Mutations in a minibinder against signal recognition particle 19 kDa protein

The target is the signal recognition particle 19 kDa protein from Candidatus Bathyarchaeota archaeon.

Target sequence: MGLKRPNRQIIWPSNIDSTKTRLQGRKIPLPRAIRQPSLKEVVEAARALELDPQPTEKAAKPGTTWDKTGYIEIKKTGSKIQTLKGIAGEVAKIRQRQIPPPPIQAKKR

Starting binder sequence: SNFALMRARRGLKNMIEYREDLIEDPNADPEDLKQFEDMAAEFEALMAKYPISEELREGYRKVVAEYKKEFLGQ

This is the structural model for those sequences.
């Protein structure tokens, strides 16, 4: 499985998910949270913050085996709470920029 | 039954982890502290609804006491 990496932390999409209660794993306030964030969005956000994300797809937290969202392992550069707020902010920015579909092949016929 | 026990175990682990996250965050604000208190209220509701083990109840009391000592001066 890979080497154990010092100064890394695990981030679950539920940590920033507005559809989850705090007891279910959300770790930021509802106004900052994201509705049903995808693993892909969390990876993209973490990459934008230069956190070196390493995703593991379809994993579930212990005790919630039905919720197979996956998770990311990231570089720990500050507190988990502030990092989660940063990731949620980046996901919000990603969503704000994606009113149209992803970039299309311009000039195709 | 087993489902409720699993929810309680996960919930307590999340409370313990969040308290640790608060300890490490020099920029935690009153809104962040209130979130712990909201977790505690949710756990209380869980204990009122299901027969939660004494082990988990003790863990809950411990993490709440630690929070009060560290953040509320109690």
């Amino acid at each position: 499985m890979g080497l154990k990496r010092p100064n890394r932390q695990i981030i679950w999409p539920s940590n920033i998910d507005s559809t989850k209660t705090r007891l279910q794993g959300r770790k930021i306030p509802l106004p900052r949270a994201i509705r049903q964030p995808s693993l892909k969005e969390v990876v993209e956000a973490a990459r934008a913050l230069e956190l070196d994300p390493q995703p593991t797809e379809k994993a579930a937290k212990p005790g919630t085996t039905w919720d197979k969202t996956g998770y990311i392992e990231i570089k720990k550069t500050g507190s988990k709470i502030q990092t989660l707020k940063g990731i949620a902010g980046e996901v919000a920015k990603i969503r704000q920029r994606q009113i149209p579909p992803p970039p299309i092949q311009a000039k195709k016929r | 039954s087993n489902f409720a026990l699993m929810r309680a175990r996960r919930g307590l682990k999340n409370m313990i982890e969040y308290r640790e996250d608060l300890i490490e965050d020099p920029n935690a604000d009153p809104e962040d502290l209130k979130q712990f208190e909201d977790m505690a209220a949710e756990f209380e509701a869980l204990m009122a609804k299901y027969p939660i083990s004494e082990e988990l109840r003790e863990g809950y009391r411990k993490v709440v006491a630690e929070y009060k000592k560290e953040f509320l001066g109690q």

All structures and effects on binding described here are inferred by computation, and none has been measured.

1. Glu42→Lys is strongly disfavored by the calculation relative to the starting binder, which remains the incumbent. In binder helix 2, Glu42 hydrogen-bonds to target Thr21 and the backbone of target Leu23, lying against both residues. The mutant has no reliable pose. Lysine cannot accept hydrogen bonds and brings positive charge near target Arg22, either of which could explain the result.

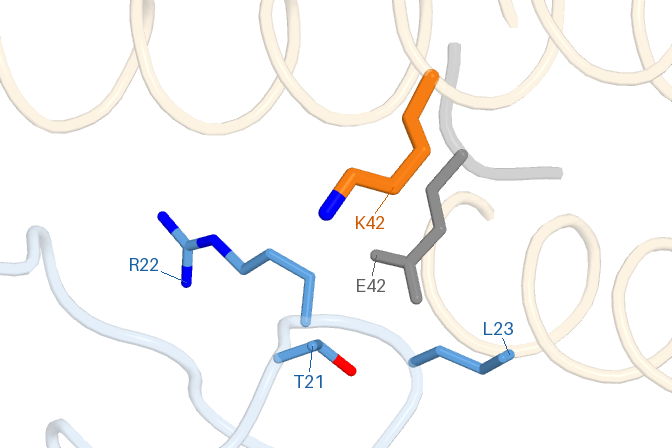
Glu42→Lys beside target Thr21, Arg22 and Leu23, with the old side chain in gray, the new one in orange and target residues in blue. These views use one predicted model apiece and draw its polar contacts as dashes; the description keeps to bonds found in a majority of the models.

2. Together, Glu31→Lys and Asp38→Asn are predicted to weaken binding greatly. The original helix 2 residues rest against target Pro29 and Arg22, respectively, whereas the mutant cannot be placed with confidence. Removing two negative charges and adding a positive one probably suits this basic surface poorly, although the two mutations cannot be judged separately.

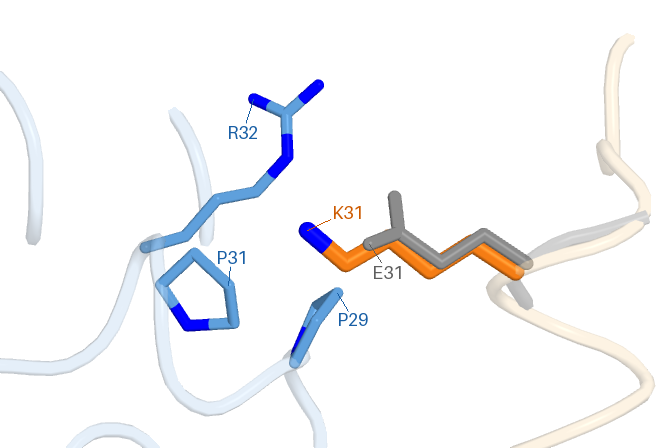
Glu31→Lys, overlaid on the incumbent's pose, with target Pro29, Pro31 and Arg32.

3. The calculation strongly disfavors Phe3→Asn with Leu22→Gly, both in helix 1. Binder Phe3 has no persistent target contact, while Leu22 lies against target Ile81. No dependable complex emerges. Glycine would remove that hydrophobic contact and could destabilize the helix, but the loss of Phe3 may also matter.

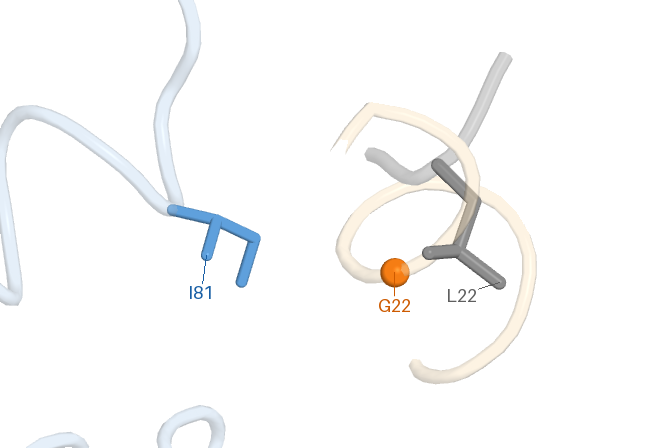
Leu22→Gly next to target Ile81.

4. Asp32→Phe is predicted to weaken binding sharply. From helix 2, Asp32 forms a salt bridge with target Lys85. The mutant's placement is uncertain, but a neutral ring cannot preserve that pairing, which suggests that charge serves this position better than hydrophobic bulk.

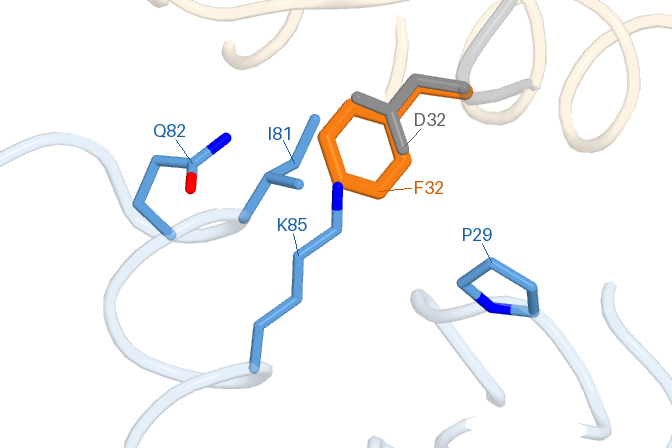
Asp32→Phe, superimposed on the incumbent's pose, with target Pro29, Ile81, Gln82 and Lys85.

5. Lys13→Met is favored by the calculation, and this design becomes the incumbent. Neither side chain at this helix 1 position touches the target consistently, so contacts do not explain the gain. Removing a positive charge from a binder that faces a basic site is one possible contribution.

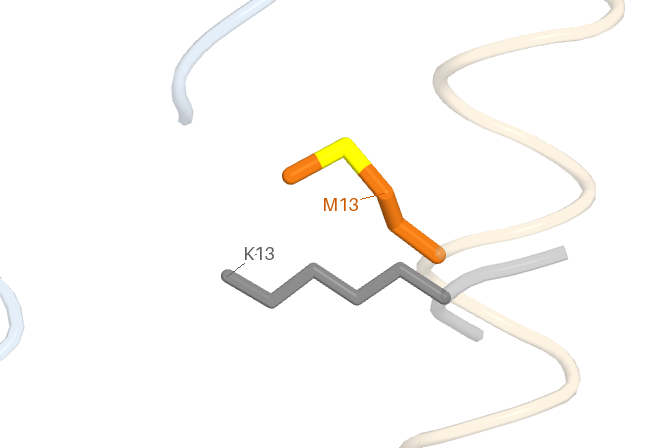
Lys13→Met, with no target residue near enough to be drawn.

6. Combining Asp25→Asn with Asp32→Trp is strongly disfavored. Binder Asp25, in the loop after helix 1, hydrogen-bonds to target Ser79 and Gln82, and Asp32 pairs with target Lys85. The new contacts cannot be assigned reliably. Asparagine could still form hydrogen bonds, but tryptophan forfeits the salt bridge, so the mutation at position 32 may be enough to explain the loss, as in design 4.

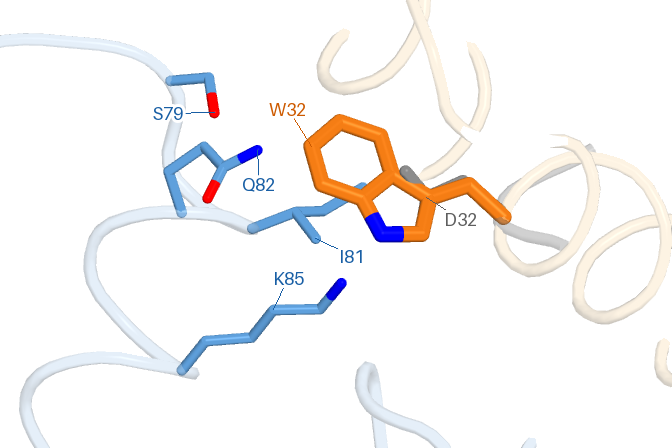
Asp32→Trp among target Ser79, Ile81, Gln82 and Lys85.

7. Glu42→Arg is predicted to weaken binding substantially. The incumbent's hydrogen bonds to target Thr21 and the Leu23 backbone give way to an ill-defined interface. Arginine thus behaves like lysine, consistent with a positive side chain being unwelcome beside target Arg22.

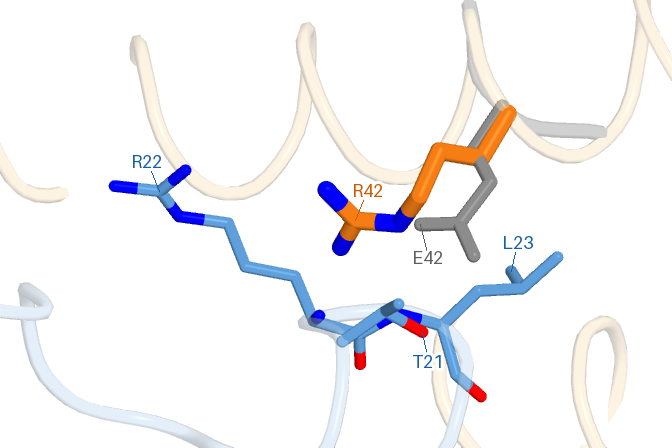
Glu42→Arg, laid onto the incumbent's pose, with target Thr21, Arg22 and Leu23.

8. The pair Asp32→Phe and Glu42→Asp is heavily disfavored by the calculation. It alters both the partner of target Lys85 and the side chain that meets target Thr21 and Leu23, leaving no trustworthy pose. Because Asp32→Phe alone has a similar effect, this design says little about the shorter acid at position 42.

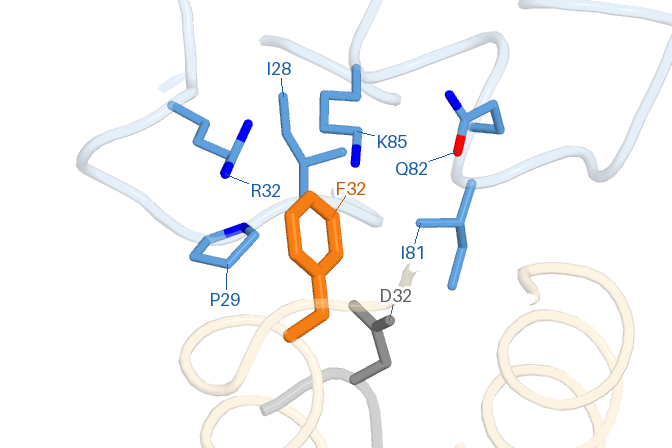
Asp32→Phe with target Ile28, Pro29, Arg32, Ile81, Gln82 and Lys85.

9. Asp29→Trp together with Gln35→Phe is predicted to strengthen binding, and both join Met13 in the new incumbent. In the binder's loop, Asp29 only grazes target Lys85, and Trp29 makes no lasting contact. In helix 2, the incumbent's Gln35 touches only target Arg22, whereas Phe35 lies against target Arg22, Arg26, Lys27, Ile28 and Pro29. The ring plausibly suits the nonpolar residues and the aliphatic stems of the basic ones, although neither mutation is tested alone.

Elsewhere, binder Glu31 gains salt bridges to target Arg32 and Lys85, and Glu42 trades its hydrogen bond with target Thr21 for one with the Arg22 backbone. Binder Glu24 and Met39 lose their packing against target Ser79 and Leu23, respectively.

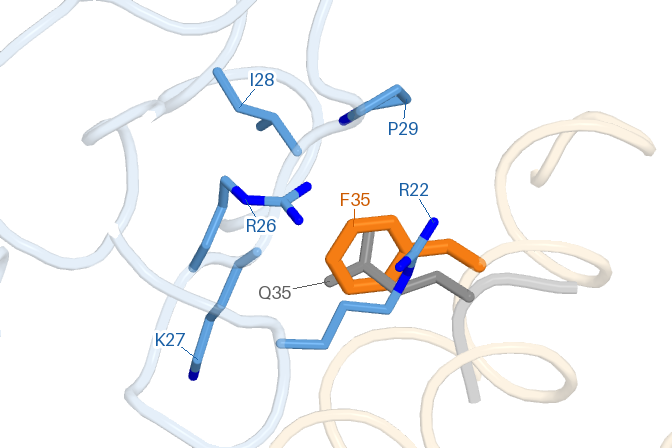
Gln35→Phe beside target Arg22, Arg26, Lys27, Ile28 and Pro29.

10. Against this incumbent, Trp29→Tyr with Glu42→Trp is strongly disfavored. Binder Trp29 has no steady partner, but Glu42 now forms a salt bridge with target Arg22 and hydrogen bonds to the backbone of target Arg22 and Leu23. The mutant has no well-defined binding mode. Replacing that acid with a bulky neutral ring seems the likelier cause.

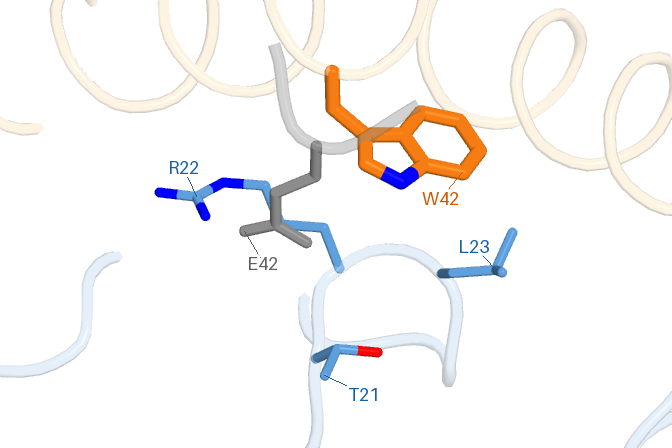
Glu42→Trp near target Thr21, Arg22 and Leu23.

11. Leu22→Ile and Phe43→Tyr are jointly predicted to weaken binding greatly. Binder Leu22 contacts target Ile81, and Phe43, in helix 2, contacts target Leu23. Neither replacement can be positioned reliably. Both are conservative, yet β-branched isoleucine fits helices less readily and tyrosine adds a hydroxyl at a nonpolar contact, so either could be responsible.

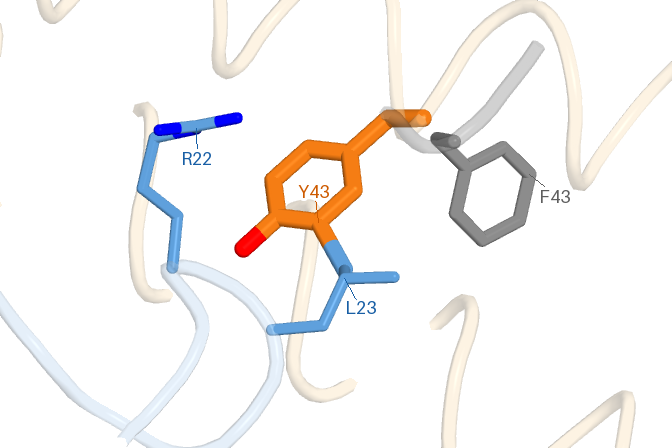
Phe43→Tyr with target Arg22 and Leu23.

12. Leu22→Ile paired with Glu24→Lys is strongly disfavored by the calculation. Near the end of helix 1, Glu24 forms a salt bridge with target Lys76, while Leu22 meets target Ile81. The resulting pose is uncertain. Charge reversal would turn attraction into repulsion, but the isoleucine shared with design 11 could also account for the loss.

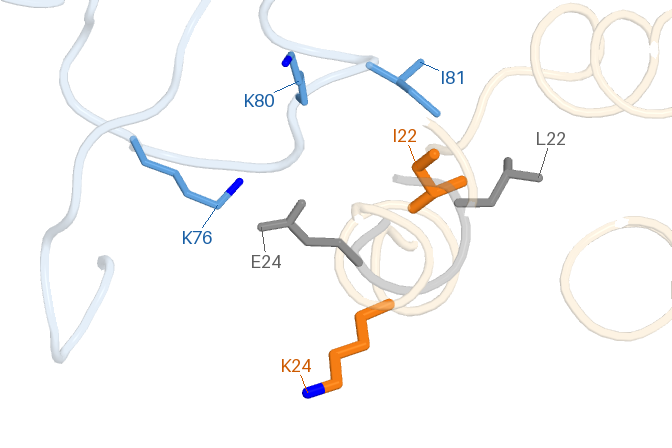
Glu24→Lys and Leu22→Ile, overlaid on the incumbent's pose, with target Lys76, Lys80 and Ile81.

13. Glu70→Lys is predicted to weaken binding severely. Binder Glu70 sits in helix 3 without any consistent target contact, yet the mutant cannot be placed confidently. The contacts offer no explanation, though the higher net charge or an effect on the binder's fold might be involved.

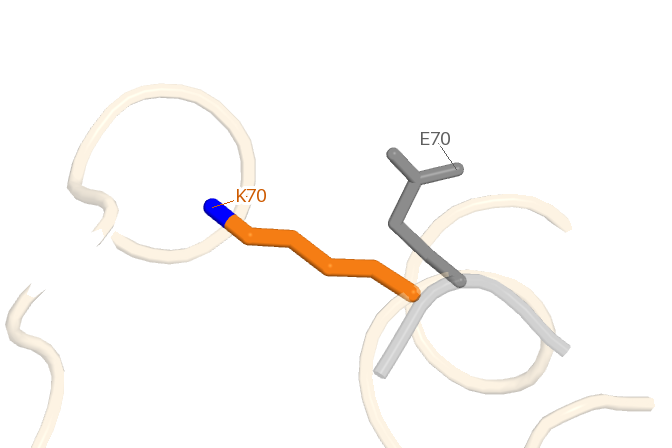
Glu70→Lys, with no target residue close enough to show.

14. The calculation strongly disfavors Phe35→Glu. Glutamate still lies against target Arg22, Ile28 and Pro29 and forms salt bridges with target Arg22 and Arg26, but it lacks the ring's packing against Arg26 and Lys27. Meanwhile, binder Glu42 loses its salt bridge, backbone hydrogen bond and packing with target Arg22. The two acids may compete for one arginine, and the new charge pairs apparently cannot replace broad aromatic contact.

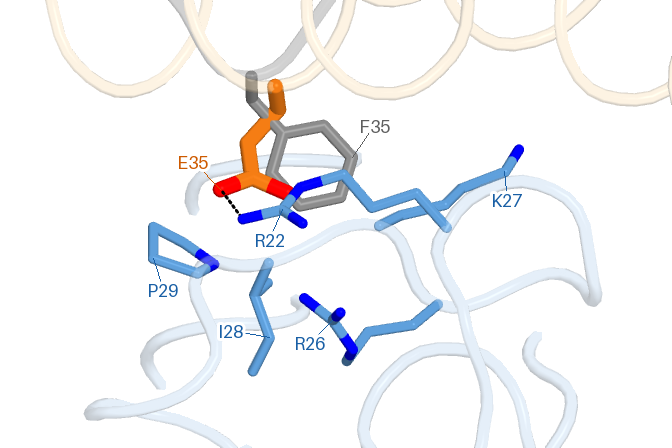
Phe35→Glu among target Arg22, Arg26, Lys27, Ile28 and Pro29.

15. Asn14→Asp with Leu22→Phe is predicted to weaken binding considerably. In helix 1, Asn14 hydrogen-bonds to target Lys61 and the backbone of target Leu23, and Leu22 touches target Ile81. No reliable arrangement is found for the mutant. Aspartate lacks the amide donor that the backbone contact may require, and phenylalanine may crowd target Ile81.

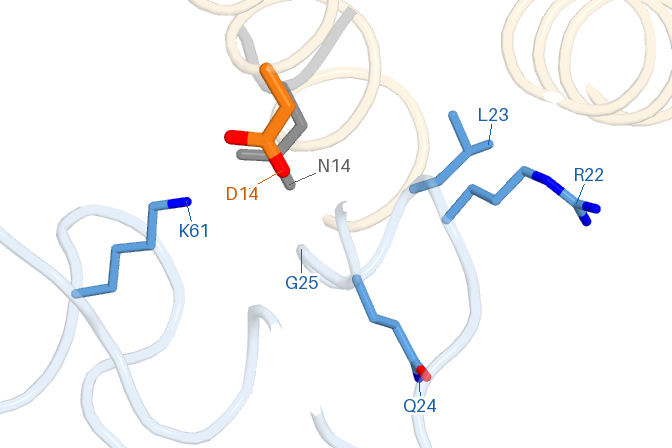
Asn14→Asp, superimposed on the incumbent's pose, with target Arg22, Leu23, Gln24, Gly25 and Lys61.

16. Arg10→Val with Glu42→Asp is favored by the calculation, and both mutations pass into the incumbent. In helix 1, Arg10 only brushes target Leu23 and Thr64, whereas Val10 settles against target Gly63 and Thr64. Binder Asp42 keeps the salt bridge to target Arg22 and the packing against Leu23, without glutamate's backbone hydrogen bonds. Closer packing and less positive charge at position 10 may help, but the two effects are not separated. At position 42, negative charge appears to matter more than length.

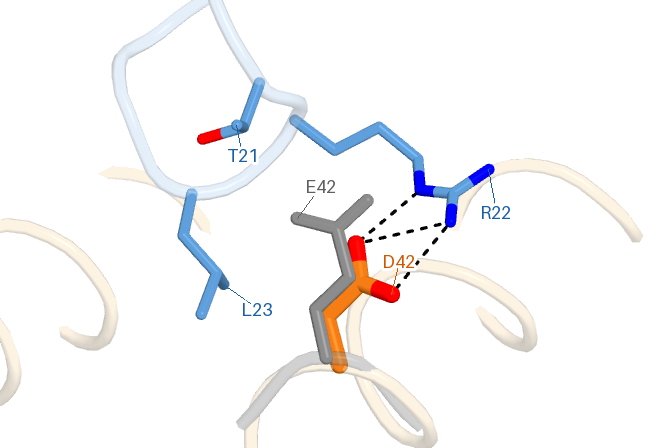
Glu42→Asp beside target Thr21, Arg22 and Leu23.

17. Tyr18→Leu combined with Leu22→Asp is predicted to weaken binding greatly, so the incumbent stands. In helix 1, Tyr18 rests against target Lys27 and Ile81, and Leu22 also covers Ile81. The mutant's pose is unresolved. Shrinking one side chain and charging the other probably strips target Ile81 of its hydrophobic partners.

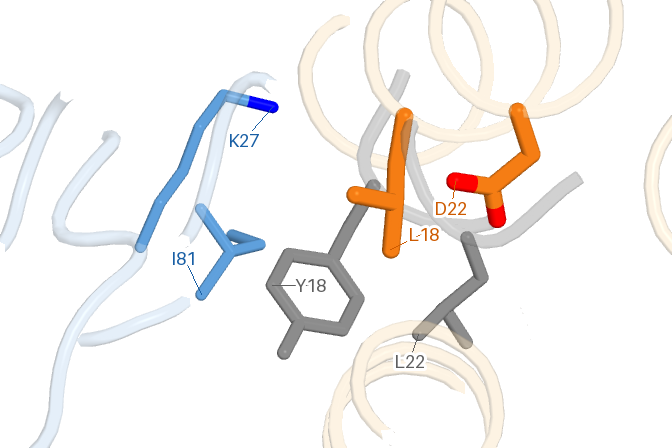
Tyr18→Leu and Leu22→Asp with target Lys27 and Ile81.

Design 16 is the best overall and is strongly favored by the calculation over the starting binder. It carries Arg10→Val, Lys13→Met, Asp29→Trp, Gln35→Phe and Glu42→Asp.

Final binder sequence: SNFALMRARVGLMNMIEYREDLIEDPNAWPEDLKFFEDMAADFEALMAKYPISEELREGYRKVVAEYKKEFLGQ

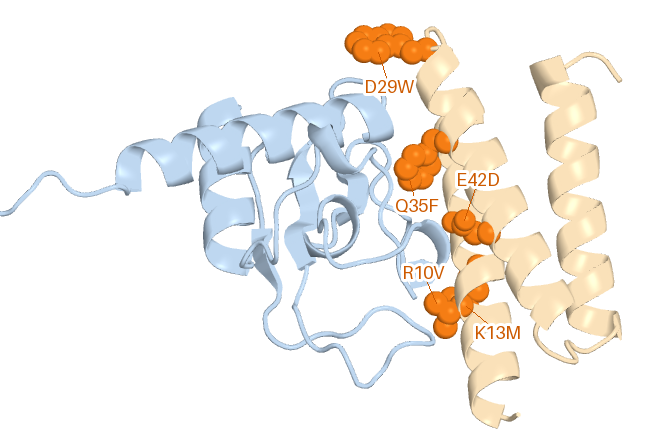
The final complex, with the target in pale blue, the binder in pale orange and side chains that differ from the start as orange spheres.

For this target, the predictions favor nonpolar contacts on binder helices 1 and 2, surrounded by acidic side chains. An aromatic ring at binder position 35 covers target Arg22 and Arg26 through Pro29. Binder Tyr18 and Leu22 cover target Ile81, Phe43 meets target Leu23, and compact Val10 fits against target Gly63 and Thr64.

Among the binder's acids, single mutations best support Asp32, paired with target Lys85, and an acid at position 42, paired with target Arg22. In the final model, further salt bridges link binder Glu17 and Asp21 to target Lys27, Glu24 to target Lys76, Glu31 to target Arg32 and Lys85, and Asp38 to target Arg22. Binder Asn14 and Asp25 add hydrogen bonds to the target's Leu23 backbone and Ser79, respectively.

The predictions disfavor every design that introduces lysine or arginine, even away from the interface, or places an aromatic residue at binder position 32 or 42. They also favor keeping Leu22, although it is only ever replaced alongside another mutation. The preference for negative charge has a limit: at position 35, the calculation favors a well-packed ring over an acid, even one that forms salt bridges.